A nanobody against an Aha1-like bacterial domain

A phenylalanine in a loop, followed by two glycines and a methionine, was the most distinctive residue of the site, which also took in other loops and helices bearing histidines and charged side chains. The target was a bacterial Activator of Hsp90 ATPase homologue 1/2-like C-terminal domain-containing protein. All structures were predicted, and every outcome came from comparing their computed interface scores, with nothing measured.

Target sequence: MSANIYQEVIIHSSPNSVYETLLNEQQFSEVTGGAPTKIVPEEGGHFSLFGGMIEGRTIELVANERIVQAWRAANWEPGVYSIAKFDIQTKGDETLLVFTHSGFPEEQKPHLEAGWHENYWLPLQKHLSE

Starting nanobody: QVQLQESGGGLVQPGGSLRLSCAASGSIVEDAFVGWYRQAPGKQREPVAISDPDGDTLYAEPVKGRFTISRDNAQNKVYLQMNSLKPEDTAVYYCWLLVLRERKGSWGQGTQVTVSS

Computed backbone of the complex, before any changes:
Amino acid sequence: MSANIYQEVIIHSSPNSVYETLLNEQQFSEVTGGAPTKIVPEEGGHFSLFGGMIEGRTIELVANERIVQAWRAANWEPGVYSIAKFDIQTKGDETLLVFTHSGFPEEQKPHLEAGWHENYWLPLQKHLSE
Amino acid sequence: QVQLQESGGGLVQPGGSLRLSCAASGSIVEDAFVGWYRQAPGKQREPVAISDPDGDTLYAEPVKGRFTISRDNAQNKVYLQMNSLKPEDTAVYYCWLLVLRERKGSWGQGTQVTVSS
Repeated sequence: MSANIYQEVIIHSSPNSVYETLLNEQQFSEVTGGAPTKIVPEEGGHFSLFGGMIEGRTIELVANERIVQAWRAANWEPGVYSIAKFDIQTKGDETLLVFTHSGFPEEQKPHLEAGWHENYWLPLQKHLSE
Repeated sequence: QVQLQESGGGLVQPGGSLRLSCAASGSIVEDAFVGWYRQAPGKQREPVAISDPDGDTLYAEPVKGRFTISRDNAQNKVYLQMNSLKPEDTAVYYCWLLVLRERKGSWGQGTQVTVSS
């Protein structure tokens, strides 16, 4: 069964900073306060985030504009992936991040919807606002 | 500052059991990602068992079915129950904790587990 999440987030930093932070393993690790992080920042590249709780591969990169990932929690059934899309847009001197997530197990939606805010957006906003 | 104190390591025969314990201060275990990593001599530190704040767990393949991570929120502790131990499990085991919203993360100092016949 298919489900989706749509979120819009304002980040008080440039699109370049948002794009680089999401793809750089040291920067992403700093966003999380030191969670073990591995990221190969290229199309087809593997990533492992939050100490291994999240994993996947990058599907598409458009510099400073879009990141698309095949994304999964490591405890989902083997071979089950979702699609996470980060559309990174200029809004004045800030960034509007338009996020969509689809294809995840339907029962996970409330957990994932809250988790994107708590584990990605809030820490990312804090890290980039310094 | 988060501090983590491990205990429960030691020498055990193959097939035996150990229970590792990790006491946390400066952070709330209930709100954290918690885990156990291990490092054998000459190898990179690797995850063994990880639990998120909602209780979802991840186990490394070699330990699935033999090891169990758990929490005691009342005592602010994390445990690793290790059953059916093998010589390949010999390593220093590290407790790990991370509170994402506060960006507070820490490692324990490690406890030696030796499985020897």

Residues were numbered sequentially along each chain, not by an antibody scheme. Each mutant was made from the template, the best design up to that point. The starting nanobody, the first template, had no reliable predicted position on the target.

The mutant E102L/R103F scored below the template. It replaced two charged residues in CDR3, the nanobody's third binding loop, with hydrophobic ones. Such side chains help when they find a matching surface, but neither design docked convincingly, and no contact explained the decline.

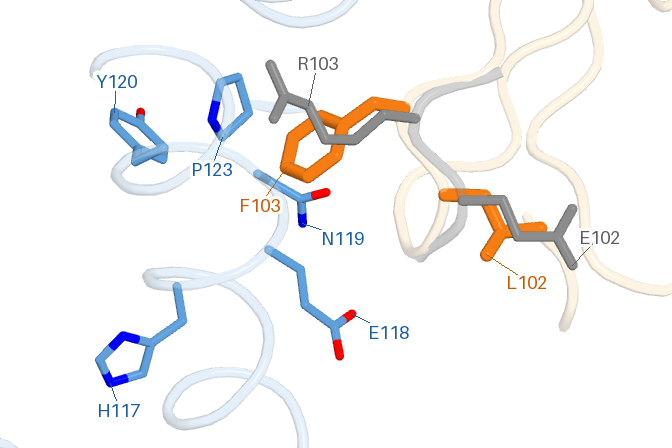
E102L/R103F near target N119, Y120 and P123, with the template laid onto the mutant's pose, old side chains in gray, new ones in orange and target residues in blue. Dashes in these pictures mark polar contacts in a single prediction; a bond that most other predictions lack is treated as absent in the text.

With L100A/R103F, the modelled interface deteriorated. CDR3 lost most of a leucine side chain and exchanged a positive charge for an aromatic ring, while the pose remained uncertain.

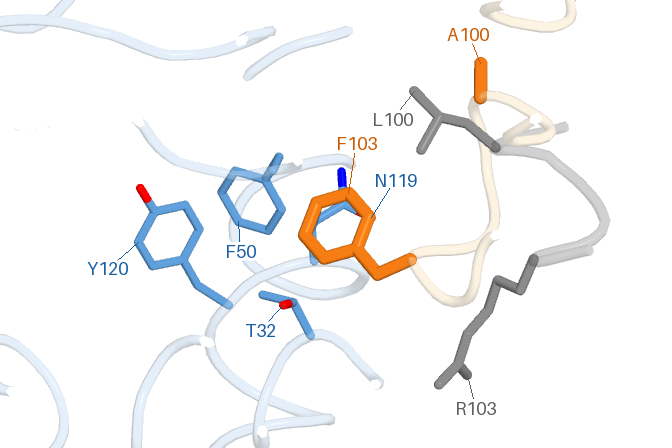
L100A/R103F beside target T32, F50 and N119, with the template superposed on the mutant.

D56G/L100M was inferior by the score. Glycine removed a charge from CDR2 and allowed more backbone freedom, and methionine offered CDR3 a more pliable hydrophobic chain. No dependable contacts emerged.

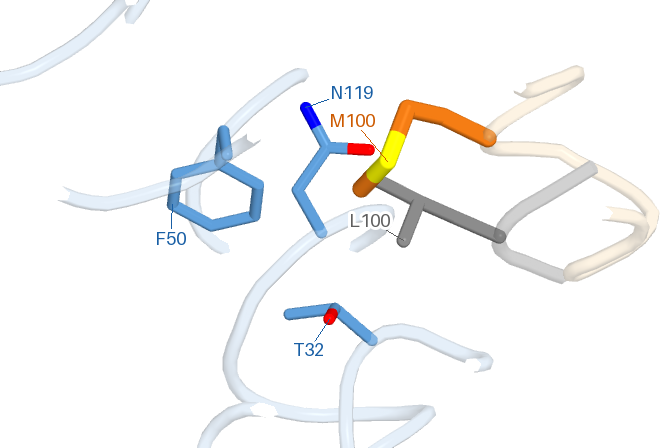
L100M with target T32, F50 and N119.

The pair D52E/L100F scored lower than the template. Both substitutions enlarged a residue while keeping its character, acidic in CDR2 and hydrophobic in CDR3, but the extra reach did not settle the nanobody on a site.

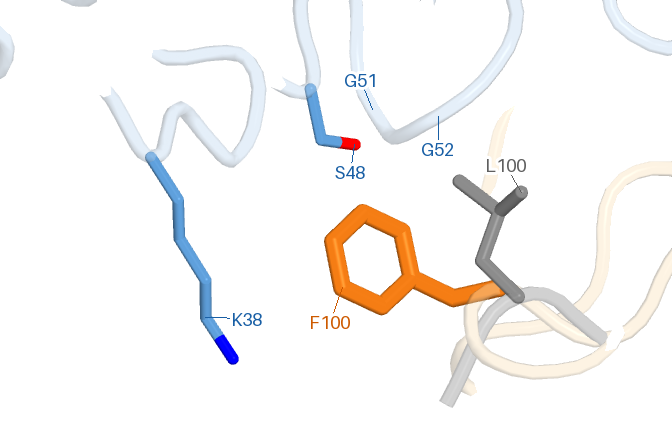
L100F near target K38, S48 and G51, with the template overlaid on the mutant.

On introducing F33S/D54E/G105P, the modelled interface worsened. CDR1 lost an aromatic ring, a CDR2 acid grew longer, and proline restricted the CDR3 backbone. Without a trustworthy pose, the cause could not be traced.

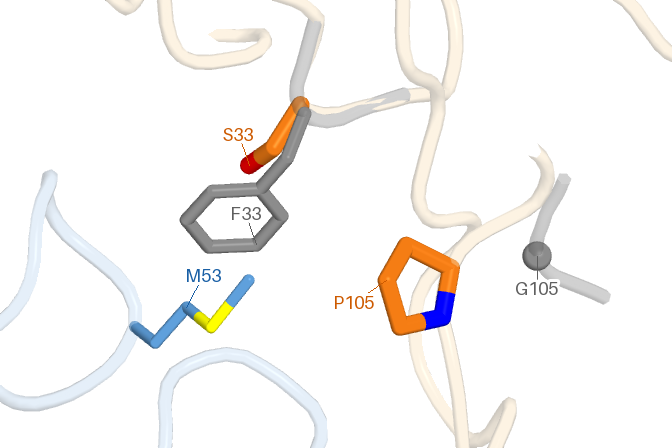
F33S and G105P with target M53, the template laid onto the mutant's pose.

T57D/G105D fell below the template in score. It added a negative charge to both CDR2 and CDR3. Carboxylates are costly to bury without polar partners, though the placement was too doubtful to show whether that mattered here.

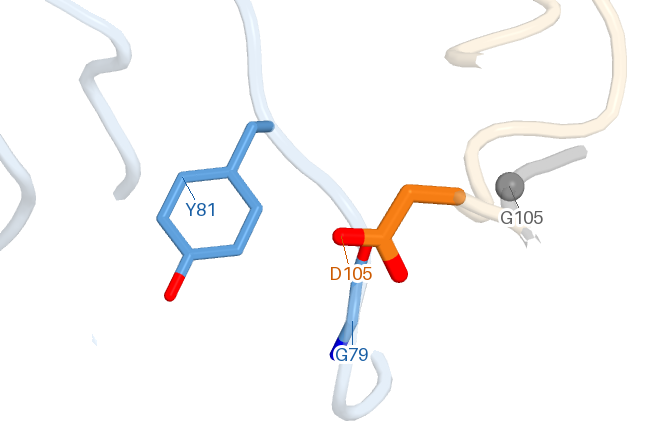
G105D near target G79 and Y81, with the template superposed on the mutant.

The mutant L100F/R101H proved inferior by the score. Two adjacent CDR3 residues became rings, and the histidine would carry little of the arginine's charge. The docking stayed unresolved.

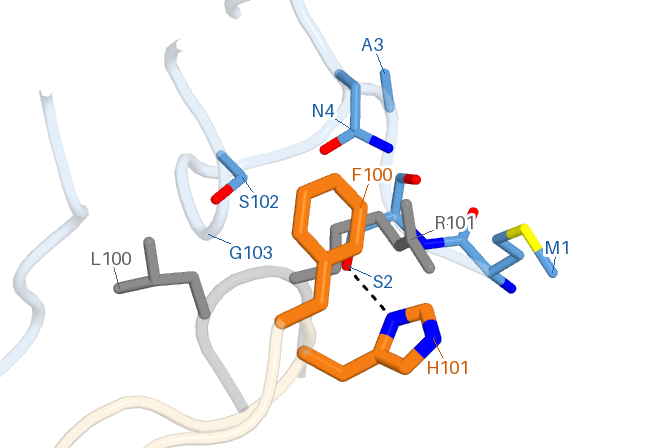
L100F/R101H near target M1 to N4, S102 and G103, with the template overlaid on the mutant.

For F33L/I50Q, the modelled interface deteriorated. An aliphatic chain replaced the CDR1 ring, and an amide replaced a hydrophobic CDR2 residue. This left less nonpolar surface to bury, but there were no credible contacts against which to test that explanation.

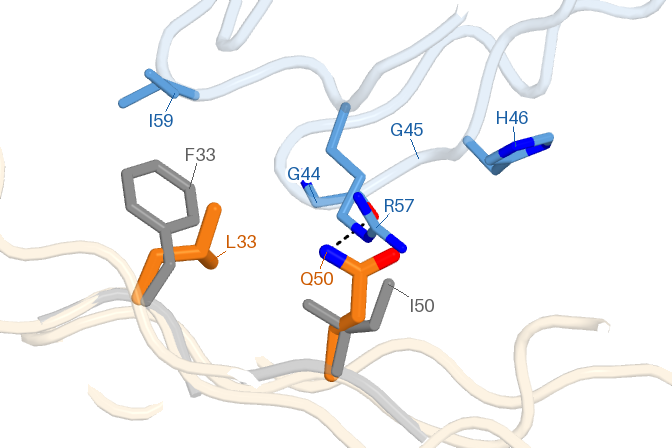
F33L/I50Q near target H46, R57 and I59, with the template laid onto the mutant's pose.

D56S/L98I scored below the template. A small neutral side chain in CDR2 and a shifted branch point in CDR3 left the pose undetermined, and the starting sequence remained the template.

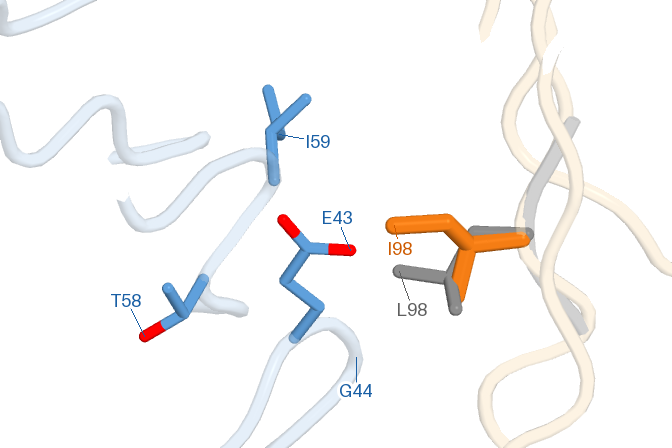
L98I near target E43, T58 and I59, with the template superposed on the mutant.

With D56Y/L58A, the modelled interface improved. The nanobody now took a defined position, in which CDR2 residue Y56 lay against target N75 and H111, and A58 against target A74 and N75. Tyrosine plausibly offered the amide and imidazole a broader face than aspartate, glycine or serine could, while alanine may have let the target loop come closer. Neither substitution was tested alone, and both entered the template.

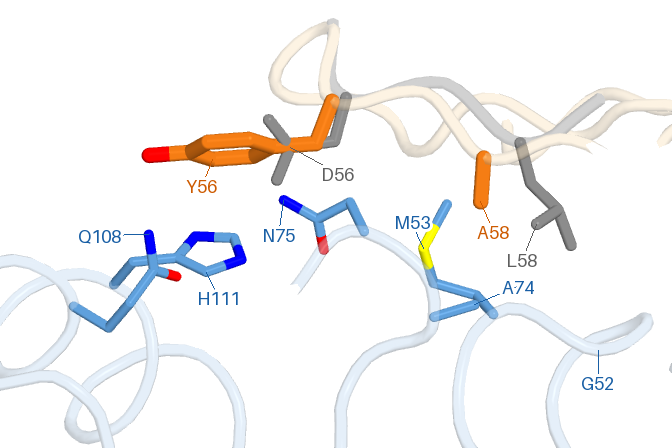
D56Y/L58A with target M53, A74, N75, Q108 and H111.

T57H/A58Y scored far below the new template. In CDR2, T57 had only grazed target M53 and N75, whereas A58 had sat directly against target A74 and N75. The mutant lost the defined pose. Crowding by tyrosine where a methyl group had fitted was a reasonable inference, consistent with the earlier removal of leucine, although the histidine may have contributed.

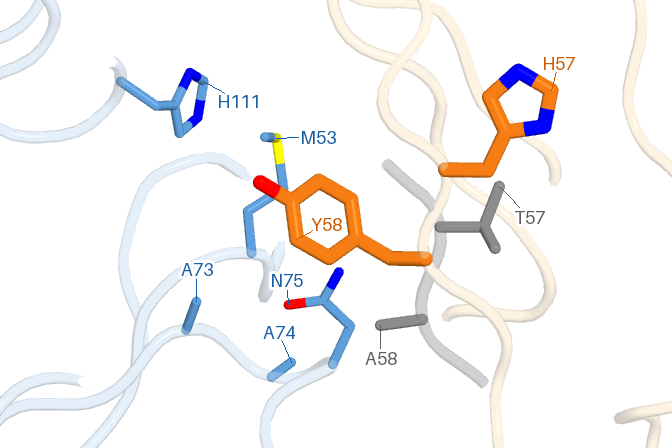
T57H/A58Y with target M53, A74 and N75.

The mutant T57I/R101K/G105Q was far superior by the score. In CDR3, G105 had made a main-chain hydrogen bond to the backbone of target G33; Q105 instead bonded to the backbone of target G34 and rested against that residue. Glycines leave their peptide groups accessible, which suits an amide partner. Where R101 had only brushed target K126, K101 formed a backbone hydrogen bond with it. In CDR2, I57 stayed marginal, just reaching target N75.

Elsewhere, nanobody D52 gained a hydrogen bond to target H111, and Y56 met target Q108. Nanobody I50 lost contact with target G51 and G52, and L98 with target T32. The gain may therefore have reflected an adjustment across the interface, and no single substitution could be credited. All three were carried forward.

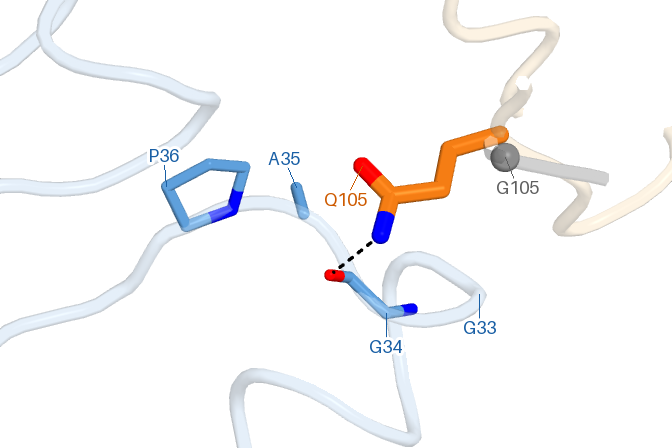
G105Q beside target G33, G34, A35 and P36.

D31G/V99D scored above the template. Neither position 31 in CDR1 nor position 99 in CDR3 touched the target consistently, before or after. Nanobody A58 gained contact with target M53, and Y56 lost contact with target N75. An indirect effect on loop shape was possible, but the contacts did not explain the improvement. Both substitutions joined the template.

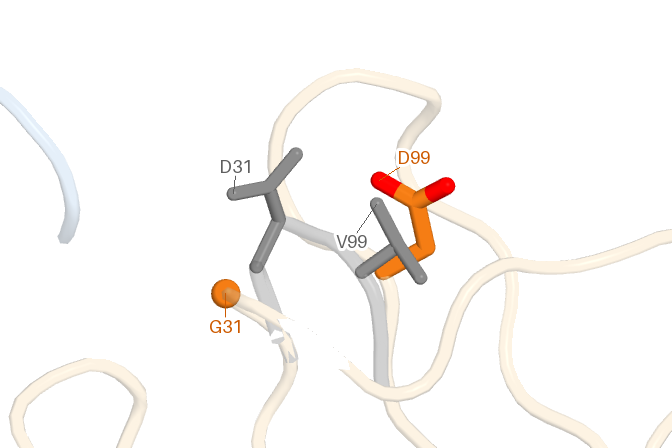
D31G/V99D, with no target residue close enough to be drawn.

Under D54E/Y56R, the modelled interface deteriorated sharply. In CDR2, D54 had both pressed against target H111 and hydrogen-bonded to it, but the longer E54 scarcely touched it. R56 contacted and bonded to that histidine, yet lacked the tyrosine's contact with target Q108, and the pose shifted. The arrangement around H111 apparently depended on side-chain length and shape, so that a replacement hydrogen bond was not enough. The template was retained.

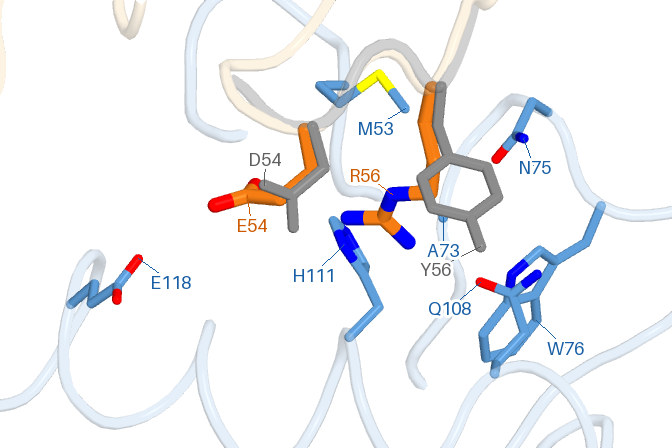
D54E/Y56R with target N75, W76, Q108 and H111.

Y56F/R103T was markedly inferior by the score. In the template, CDR3 residue R103 had hydrogen-bonded to the backbone of target E30 and V31, lain along target P123, K126 and H127, bonded to H127 and formed a salt bridge with target E130. Threonine has neither the reach nor the charge for this, a likely reason why the mutant no longer docked reliably. The cost of removing the hydroxyl from Y56, whose partners had been target Q108 and H111, could not be separated out.

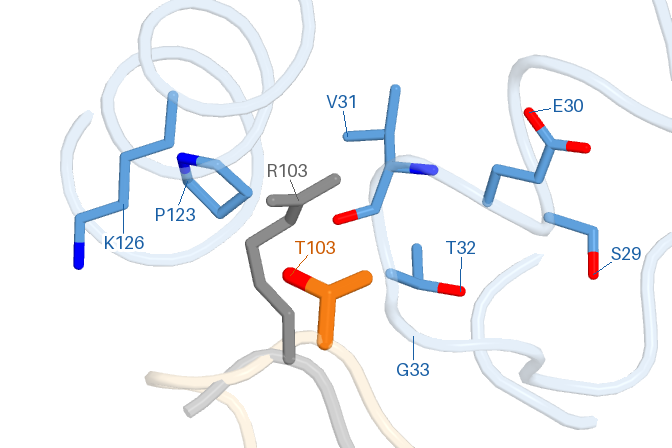
R103T near target E30, V31, P123 and K126, with the mutant laid onto the template's pose.

The pair L98M/R103Y scored far lower than the template, and its placement became uncertain. Tyrosine is large and can donate a hydrogen bond, but it presumably could not replace a cation with several donors. Methionine may also have disturbed the fit of CDR3 residue 98 against target A35.

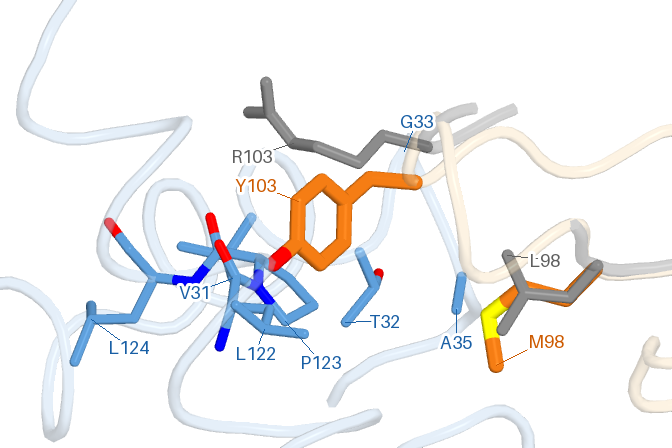
L98M/R103Y near target V31, A35 and P123, with the mutant overlaid on the template's pose.

With R103F/Q105W, the modelled interface deteriorated greatly, leaving no dependable pose. Both original CDR3 residues had bonded to target backbone, R103 at E30 and V31, and Q105 at G34. Bulky aromatic rings were probably poor partners for these peptide groups, and phenylalanine could not make the salt bridge to target E130.

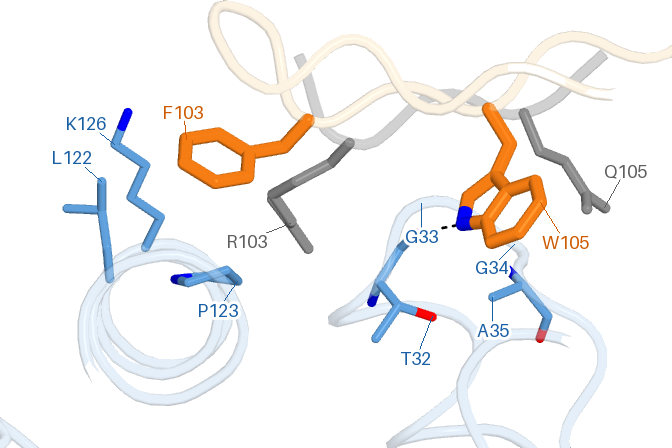
R103F/Q105W with target G33, G34, P123 and K126.

F33R/L100Q/Q105N came out far below the template in score. F33 in CDR1 and L100 in CDR3 had both contacted target F50 and N119, with F33 also reaching target M53 and L100 target T32. Polar replacements probably spoiled this largely hydrophobic cluster, while the shorter asparagine may have missed target G34. The mutant had no settled pose in which to check either idea, and it was not kept.

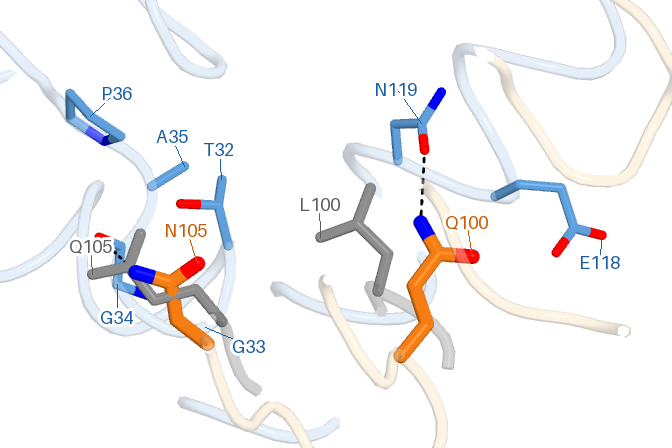
L100Q and Q105N with target T32, G34 and N119.

The best design overall was thus D31G/D56Y/T57I/L58A/V99D/R101K/G105Q. It scored far above the starting nanobody, and its interface was predicted with confidence.

Final nanobody: QVQLQESGGGLVQPGGSLRLSCAASGSIVEGAFVGWYRQAPGKQREPVAISDPDGYIAYAEPVKGRFTISRDNAQNKVYLQMNSLKPEDTAVYYCWLLDLKERKQSWGQGTQVTVSS

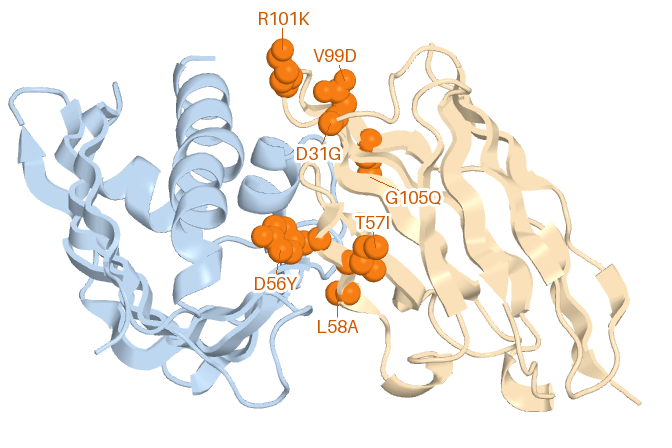
The whole final complex, with the target in pale blue, the nanobody in pale orange and side chains that differ from the start as orange spheres.

The predictions favored a binder with a hydrophobic centre and well-fitted polar contacts around it. Nanobody F33, I50, W96, L98 and L100 covered the patch formed by target T32, A35, P36, F50 and M53. Framework residues Y37 and W107 added contact with target P36, and Y37 bonded to the backbone of target G51, although these two and W96 were never varied. In CDR2, the preferred set was short acids at 52 and 54 and tyrosine at 56, all engaging target H111, with a small residue at 58 against target A74 and N75. In CDR3, it was arginine at 103 to link the backbone of target E30 and V31 with H127 and E130, glutamine at 105 for target G34, and lysine at 101 with its backbone bond to target K126.

The predictions disfavored polar residues at nanobody positions 33 and 100, bulk at 58, a longer acid at 54 combined with arginine at 56, and every mutant that gave up R103. Because substitutions always came in groups, these preferences were firmer for the combinations than for any one position.